# Nanobody mutations at a helical site on ribosomal RNA large subunit methyltransferase H

The target is ribosomal RNA large subunit methyltransferase H from Campylobacterota, an enzyme that methylates 23S ribosomal RNA. The site is a largely helical surface that combines exposed backbone, hydrophobic side chains and several polar groups. All structures and outcomes described here are computed, and none has been measured.

Target sequence: MIKVFVYYIAKTKDLSDSLCEEFIALSAGVGVKMEFVNLFSKSIKEGQKQDAKEAQKSYTKEFLKVSKNQAYKIALSPNGKSIDSMEFAKNLENKGEIAFFIGGAYGLEEAFLNQCQCVLSLSPLTFSHKVAKVVLSEQVFRAFCLINNHPYHK

Starting nanobody sequence: QVQLQESGGGLVQAGGSLKLSCTASGLSSNLLFMGWFRQIARKKREFVASIIAKNGTTNYLDSVKGRFIISRDDAKNTLYLQMNSLKPEDTAVYYCAALVLRSDGGVRSTPDYWGQGTQVTVSS

This is the structural model for those sequences.
């Protein structure tokens, strides 16, 4: 199976976790092991009390702990490249491991974005992180549905 | 109109085998996969196994891999699940499911079509 990690920051569980679990199960049907990992930490809690810059630095600190050289790294940012479902599927094709990064409430630090292979926007519209998780889980599932129905490089 | 109908469930002792069948009618040419999901008591349905329609690729839940074999007879529009070396943990309602790719590329949060389910009970 292809490994997809979604790293995100949330203080508490909510209904988005249940919806993401449904797309995790569906993605297994198309050969994808998708895993959501909450990286909320005391460092992030303290950084978010300071200001946006310290919050962003705290997100980078936690994301760098889990970053792996073998993973294709994709940051989600409102200012990232906006692409359609077919182009999104092409970005995920022929990867053994993919890591998505969803920043906390204050967004992602430019220094971290520069370390990612790709910086994407899910929509011109702004989403909360919990809605972004659900949207991302559906889009990953859709991408691998498209790949399994129409292999773009094979 | 799509209809999925399971059969072959029942009571079996641990280490035993069962073969589930799912007869499908009305499936469209846009079928992405057929598969088996199961619901263990008071839990959400979990994926068990699938066959990709276009290329026949099979996928399995890790805990059933090597014990369960999914197959499809296209001429009969029938999906099978051979369940070997059954464990009490495999006790569940097993559902046949089909997912189609919509013409607009849209997908749902669940498979588009479900059977009624068949009970598999594995006694220790």
């Amino acid at each position: 199976m292809i490994k997809v990690f979604v790293y995100y920051i949330a203080k508490t569980k909510d209904l988005s976790d249940s919806l993401c679990e449904e797309f995790i199960a569906l993605s297994a049907g198309v050969g994808v092991k998708m895993e959501f990992v909450n990286l909320f930490s005391k460092s992030i809690k303290e950084g978010q009390k300071q200001d946006a810059k310290e919050a962003q630095k705290s997100y980078t600190k936690e994301f760098l702990k889990v970053s792996k050289n073998q993973a294709y790294k994709i940051a989600l940012s409102p200012n990232g490249k906006s692409i359609d479902s077919m182009e999104f599927a092409k970005n995920l094709e022929n990867k053994g491991e993919i890591a998505f990064f969803i920043g906390g409430a204050y967004g992602l630090e430019e220094a971290f974005l520069n370390q990612c292979q790709c910086v994407l926007s899910l929509s011109p519209l702004t989403f909360s992180h919990k809605v972004a998780k659900v949207v991302l889980s559906e889009q990953v599932f859709r991408a691998f549905c498209l790949i399994n129905n129409h292999p773009y490089h094979k | 109109q799509v209809q999925l109908q399971e059969s072959g469930g029942g009571l079996v002792q641990a280490g035993g085998s069962l073969k589930l069948s799912c007869t499908a009618s009305g499936l469209s040419s846009n079928l992405l996969f057929m598969g088996w999901f199961r619901q263990i008591a008071r839990k959400k349905r979990e994926f068990v196994a699938s066959i990709i329609a276009k290329n026949g690729t099979t996928n399995y839940l890790d805990s059933v891999k090597g014990r369960f074999i999914i197959s499809r007879d296209d001429a009969k529009n029938t999906l099978y699940l051979q369940m070997n070396s059954l464990k009490p943990e495999d006790t569940a309602v097993y559902y046949c499911a089909a997912l189609v790719l919509r013409s607009d590329g849209g997908v749902r949060s669940t498979p588009d079509y479900w059977g009624q389910g068949t009970q598999v009970t594995v006694s220790s």

Residues are numbered sequentially along each chain, without an antibody numbering scheme. The starting binder mainly engages two stretches of the target. Binder residues Phe33, Phe37, Phe47, Ser50 and Asn59 meet the stretch from Leu26 to Val30, while binder Leu32, Lys54, Leu99, Leu101 and Val107 meet the stretch from Phe141 to Asn149. Binder Ile52 bridges the two. Each variant is made from, and compared with, the current lead, which is initially the starting nanobody.

## L101T

L101T, in CDR3, leaves computed binding about the same. Both leucine and the smaller, more polar threonine rest against target Asn149, which suggests that this contact does not need a large hydrophobic group. The mutation is not kept.

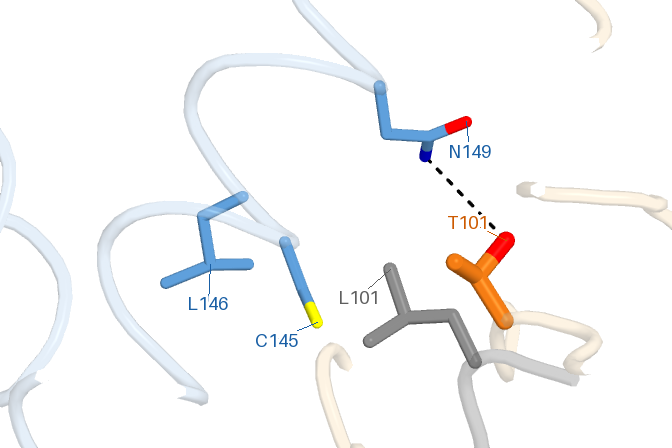
L101T is shown near target Cys145, Leu146 and Asn149, with the old side chain in gray, the new one in orange and target residues in blue. Throughout, dashed lines are the polar contacts of just the one model drawn; the description keeps to bonds found in a majority of the models.

## S50F

With S50F in CDR2, computed binding falls sharply. Binder Ser50 sits against target Gly29 and hydrogen-bonds to its backbone, whereas the variant cannot be placed reliably on the target. Phenylalanine lacks the hydroxyl and is probably too bulky for such a close approach. Serine stays.

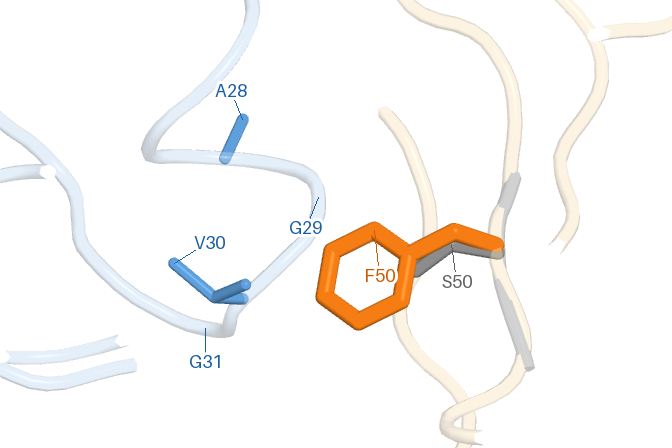
S50F is overlaid on the earlier design's pose, beside target Ala28, Gly29, Val30 and Gly31.

## L32I+N59Y

The calculation favors L32I+N59Y, which alters CDR1 and CDR2. Binder Ile32 keeps leucine's contact with target Cys145 but gives up those with Asn148 and Asn149. At binder position 59, a hydrogen bond to the target Gly29 backbone gives way to tyrosine packing against target Met1, Val30 and Gly31. The broad ring plausibly covers this patch better, although the pair does not separate the two contributions. This variant becomes the current lead.

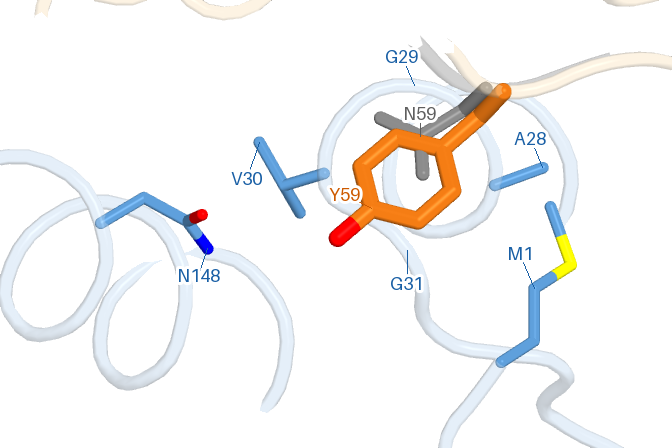
N59Y is shown with target Met1, Ala28 through Gly31, and Asn148.

## Y59N+V107Y

Computed binding goes down with Y59N+V107Y. The restored binder Asn59 reaches target Gly31 but not Met1 or Val30. In CDR3, Tyr107 meets target Phe141 and Arg142 just as valine does, and elsewhere binder Lys44 gains a hydrogen bond to target Ser18. Reduced packing at position 59 is a plausible cause, though a cost from Tyr107 cannot be excluded. Neither mutation is retained.

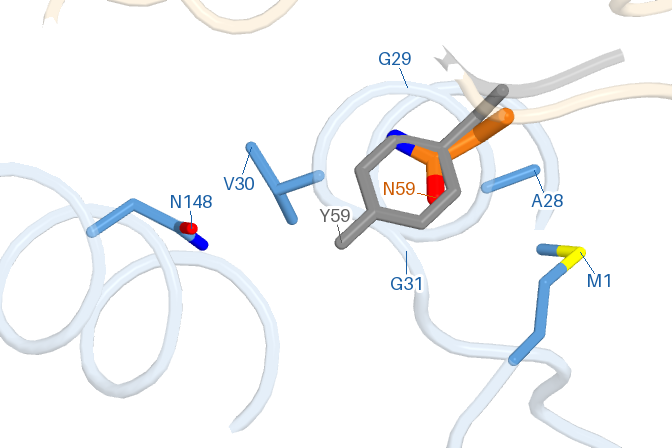
Y59N appears beside target Met1, Val30, Gly31 and their neighbors.

## P111I

P111I, in CDR3, raises computed binding by a large margin. Binder Pro111 lies against target Leu26, yet the isoleucine has no persistent contact with the target. The gains appear nearby: the backbone of binder Arg108 hydrogen-bonds to target Arg142, and binder Thr110 settles against target Cys145. Proline restricts backbone geometry, so replacing it may let the loop take a better-fitting shape. The current lead now carries L32I+N59Y+P111I.

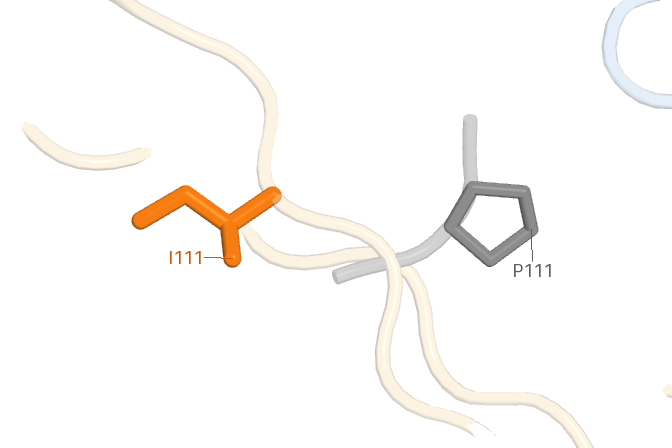
P111I is shown with the old binder overlaid on the new pose and no target residue near enough to draw.

## S50T+I52S

The CDR2 pair S50T+I52S is strongly disfavored by the calculation. In the current lead, binder Ser50 bonds to the target Gly29 backbone and binder Ile52 spans target Val30 and Asn148. The variant has no dependable modelled placement. Threonine keeps a hydroxyl but adds a methyl group that may crowd the site, while serine at 52 removes hydrophobic bulk. Either could be responsible, and both are dropped.

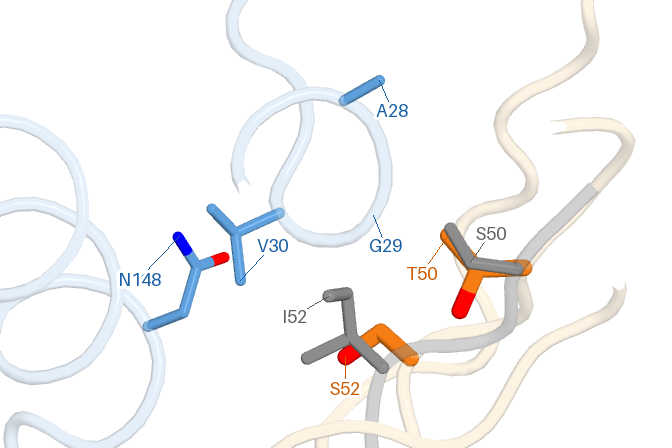
S50T+I52S is overlaid on the earlier design's pose, with target Ala28, Gly29, Val30 and Asn148.

## F33L

F33L, in CDR1, sends computed binding steeply down. Binder Phe33 lies against target Gly29 and Val30, which leucine only grazes. Binder Ile52 also loses target Val30, and binder Thr110 loses target Cys145. A flat ring seems suited to the backbone that glycine leaves exposed, and may help seat the neighboring loops. Phenylalanine is retained.

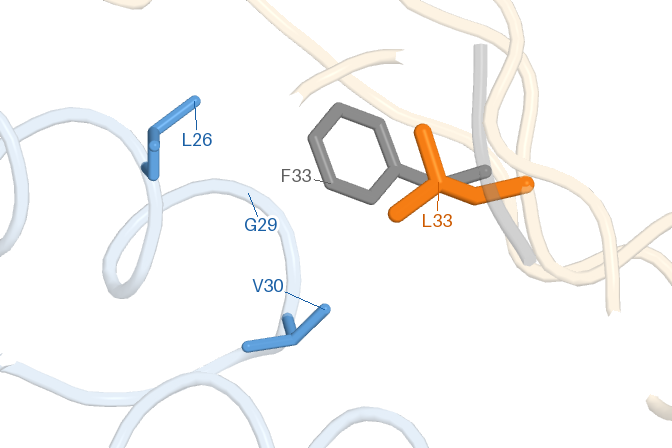
F33L is drawn with target Leu26, Gly29 and Val30.

## S50V+R108F

A large drop in computed binding follows S50V+R108F. The current lead hydrogen-bonds to target Gly29 through Ser50 and to target Arg142 through the Arg108 backbone, but the variant's position is too uncertain to assign contacts. Valine cannot supply serine's side-chain bond, whereas phenylalanine could in principle keep a backbone bond. This points toward position 50 without isolating it. The current lead stands.

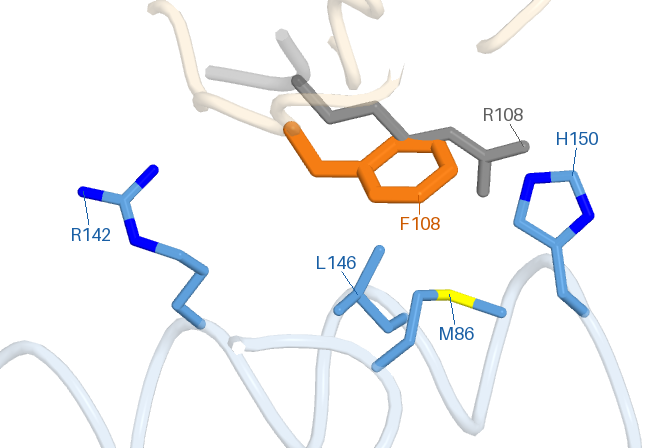
R108F is shown near target Met86, Arg142, Leu146 and His150.

## F33T

The calculation strongly disfavors F33T. Binder Thr33 trades the ring's packing against target Gly29 and Val30 for a hydrogen bond to the Gly29 backbone. Binder Lys54 gains a bond to the backbone of target Asn149, but binder Ile52 again loses target Val30. The new polar contacts apparently cannot replace aromatic packing here, and the mutation is discarded.

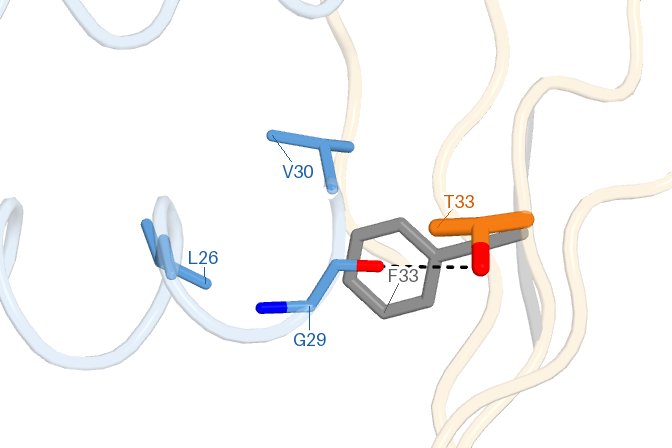
F33T appears alongside target Leu26, Gly29 and Val30.

## Y59N+L99R

For Y59N+L99R, computed binding is far lower. Binder Tyr59 covers target Met1, Val30 and Gly31 in the current lead, and CDR3 residue Leu99 meets target Phe141. No reliable arrangement emerges for the variant. Losing the ring while putting a charge at a hydrophobic contact could explain this, but the share of each is unknown. Neither is carried forward.

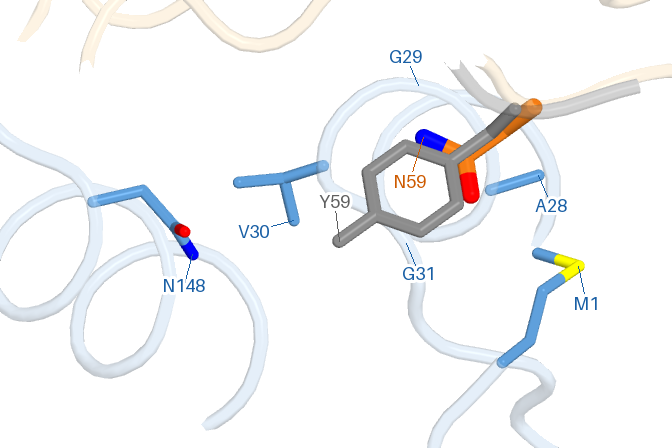
Y59N is drawn with target Met1, Ala28 through Gly31, and Asn148.

## Y59N

On its own, Y59N lowers computed binding. Asparagine makes only glancing contact with target Met1 and Ala28 through Gly31, and binder framework residues Phe37 and Trp114 both lose target Leu26. This isolates a benefit of tyrosine in the current lead, where it remains. The loss is smaller than with Y59N+L99R, suggesting that Arg99 carries its own penalty.

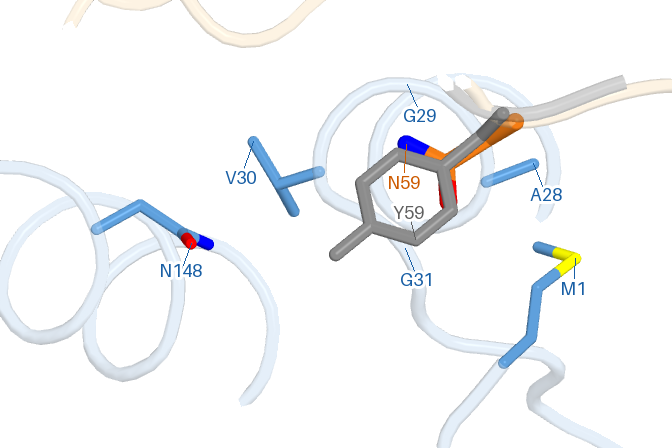
Y59N is shown next to target residues including Met1, Gly29, Val30 and Gly31.

## F33I+K54Q

F33I+K54Q brings computed binding down substantially. Binder Ile33 still meets target Gly29 and Val30, but in CDR2 the packing of Lys54 against target Asn149 gives way to faint glutamine contacts in that area. Binder Ile52 loses target Val30, and binder Lys44 loses its salt bridge to target Glu21. The two mutations are not separated, although the Ile52 contact also disappears with F33L and F33T, consistent with a supporting role for the ring. The pair is not adopted.

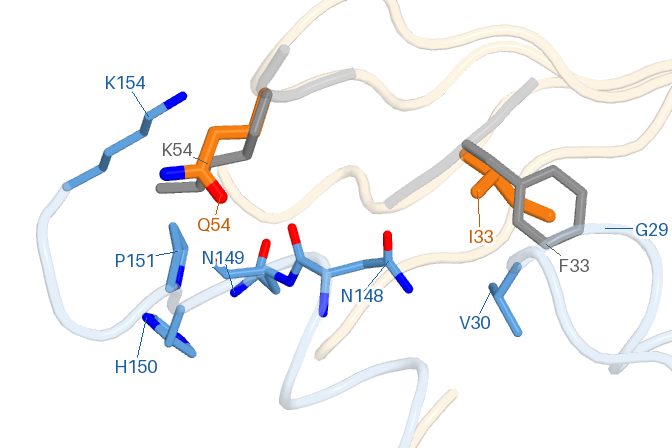
F33I+K54Q is shown with target Gly29, Val30, Asn148 through Pro151, and Lys154.

## S50G+S109T

S50G+S109T is heavily disfavored by the calculation. Binder Gly50 keeps no lasting target contact in place of serine's bond to target Gly29. In CDR3, Ser109 only brushes target Arg142, whereas Thr109 lies against target Glu138 and hydrogen-bonds to it. Meanwhile, binder Phe33 loses target Val30 and binder Thr110 loses target Cys145. The new bond apparently does not offset these losses, and both serines stay.

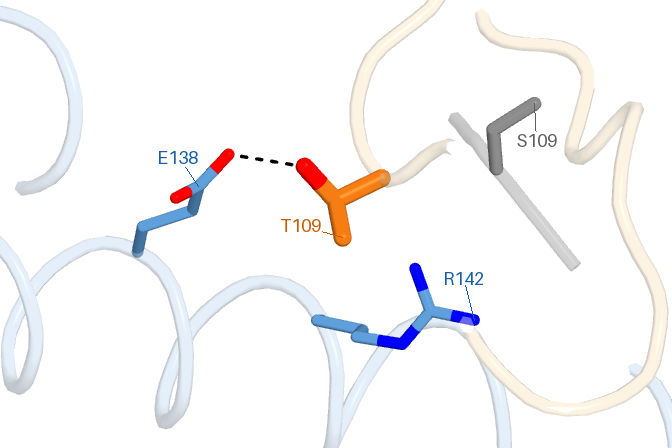
S109T appears with target Glu138 and Arg142.

## S50G

Computed binding drops steeply with S50G alone. Glycine removes the hydroxyl that bonds to target Gly29, and the modelled binder no longer has a well-defined position. Because glycine adds no bulk, crowding cannot explain every loss at binder position 50. The variants together suggest a need for both small size and a hydroxyl. The current lead is unchanged.

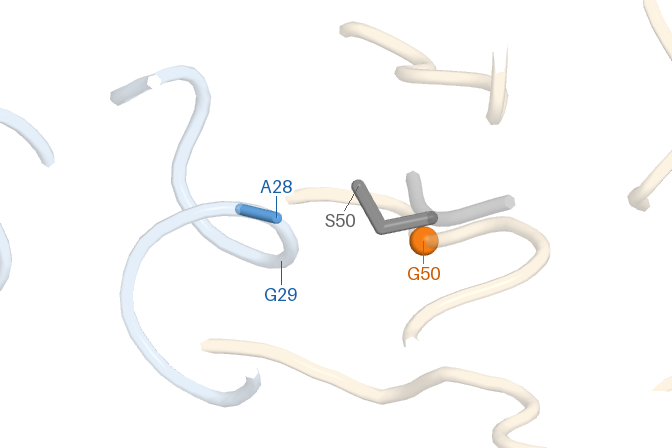
S50G is drawn beside target Ala28 and Gly29.

## Y59G

Y59G causes a large fall in computed binding. Packing against target Met1, Val30 and Gly31 disappears at this position, while binder Phe37 loses target Ala25 and binder Lys44 loses target Glu21, salt bridge included. Binder Val107 gains contacts with target Arg142 and Cys145, and binder Ser109 with target Phe23, evidently without compensating. The order of tyrosine, asparagine and then glycine suggests that side-chain coverage matters here. Tyrosine is kept.

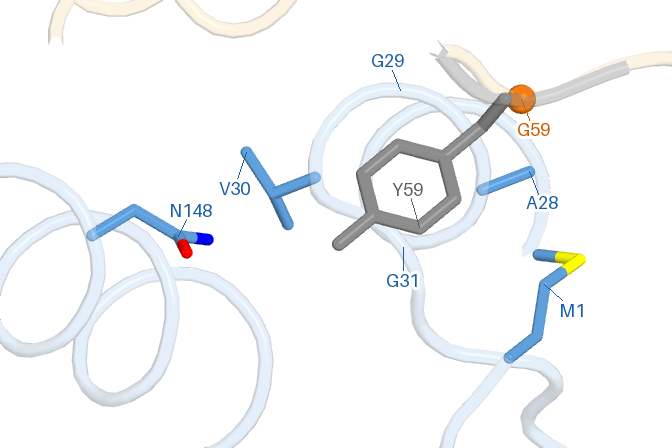
Y59G is shown with target Met1, Ala28 through Gly31, and Asn148.

## R108D

R108D makes little difference to computed binding. Despite the charge reversal, binder Asp108 keeps the backbone hydrogen bond to target Arg142, and binder Ile32 picks up a contact with target Asn149. A bond made through the main chain would explain this indifference to charge. The current lead keeps its arginine.

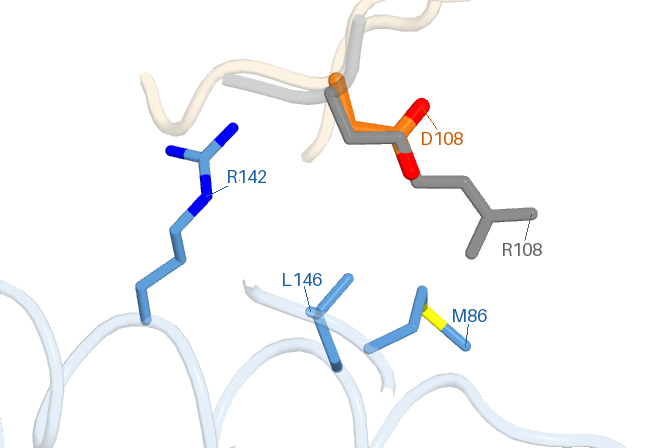
R108D appears near target Met86, Arg142 and Leu146.

## R108G

With R108G, computed binding stays roughly level. The backbone bond to target Arg142 survives removal of the side chain, supporting the view that this position acts through its main chain. The salt bridge between binder Lys44 and target Glu21 is lost with no evident net cost. The mutation is not taken up.

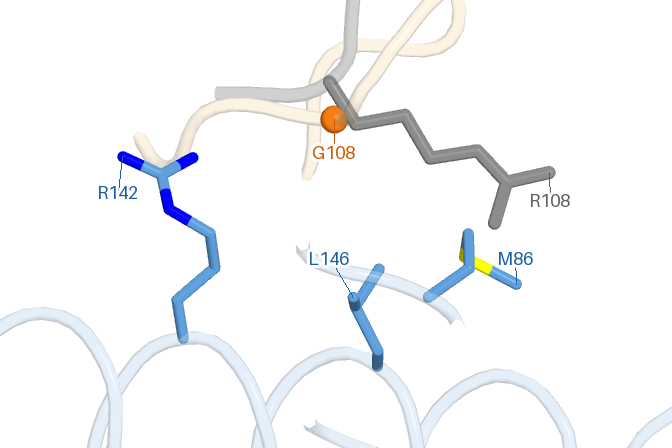
R108G is drawn with target Met86, Arg142 and Leu146.

## L32I+N59Y+P111I and what the target wants

The best design overall carries L32I+N59Y+P111I. Its computed binding is far above that of the starting nanobody, and its interface is predicted with confidence.

Final nanobody sequence: QVQLQESGGGLVQAGGSLKLSCTASGLSSNLIFMGWFRQIARKKREFVASIIAKNGTTYYLDSVKGRFIISRDDAKNTLYLQMNSLKPEDTAVYYCAALVLRSDGGVRSTIDYWGQGTQVTVSS

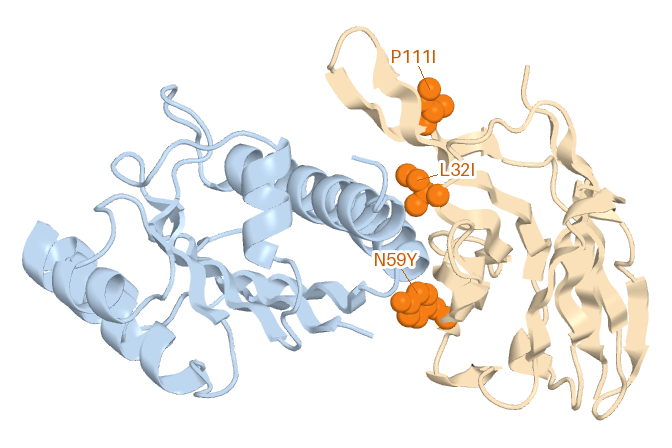
The whole final complex is shown with the target in pale blue, the binder in pale orange and the side chains that differ from the start as orange spheres.

The predictions favor a binder that fits closely around target Gly29 and Val30. Binder position 50 calls for serine, whose small side chain hydrogen-bonds to the exposed backbone. Aromatic rings are preferred nearby, with binder Phe33 against target Gly29 and Val30 and binder Tyr59 across target Met1, Val30 and Gly31. Hydrophobic side chains at binder positions 52 and 99 also appear useful, although both are changed only in pairs.

In CDR3, the calculation prefers isoleucine to proline at position 111, probably because of loop shape, with the binder's Arg108 backbone meeting target Arg142 and its Thr110 meeting target Phe141 and Cys145. Binder position 108 tolerates aspartate or glycine, and position 101 tolerates threonine. The predictions argue against enlarging or removing the binder's Ser50 side chain, replacing its rings at 33 or 59 with smaller groups and, less directly, placing arginine against target Phe141. In these models, an added hydrogen bond does not make up for disrupted packing around target Gly29 and Val30.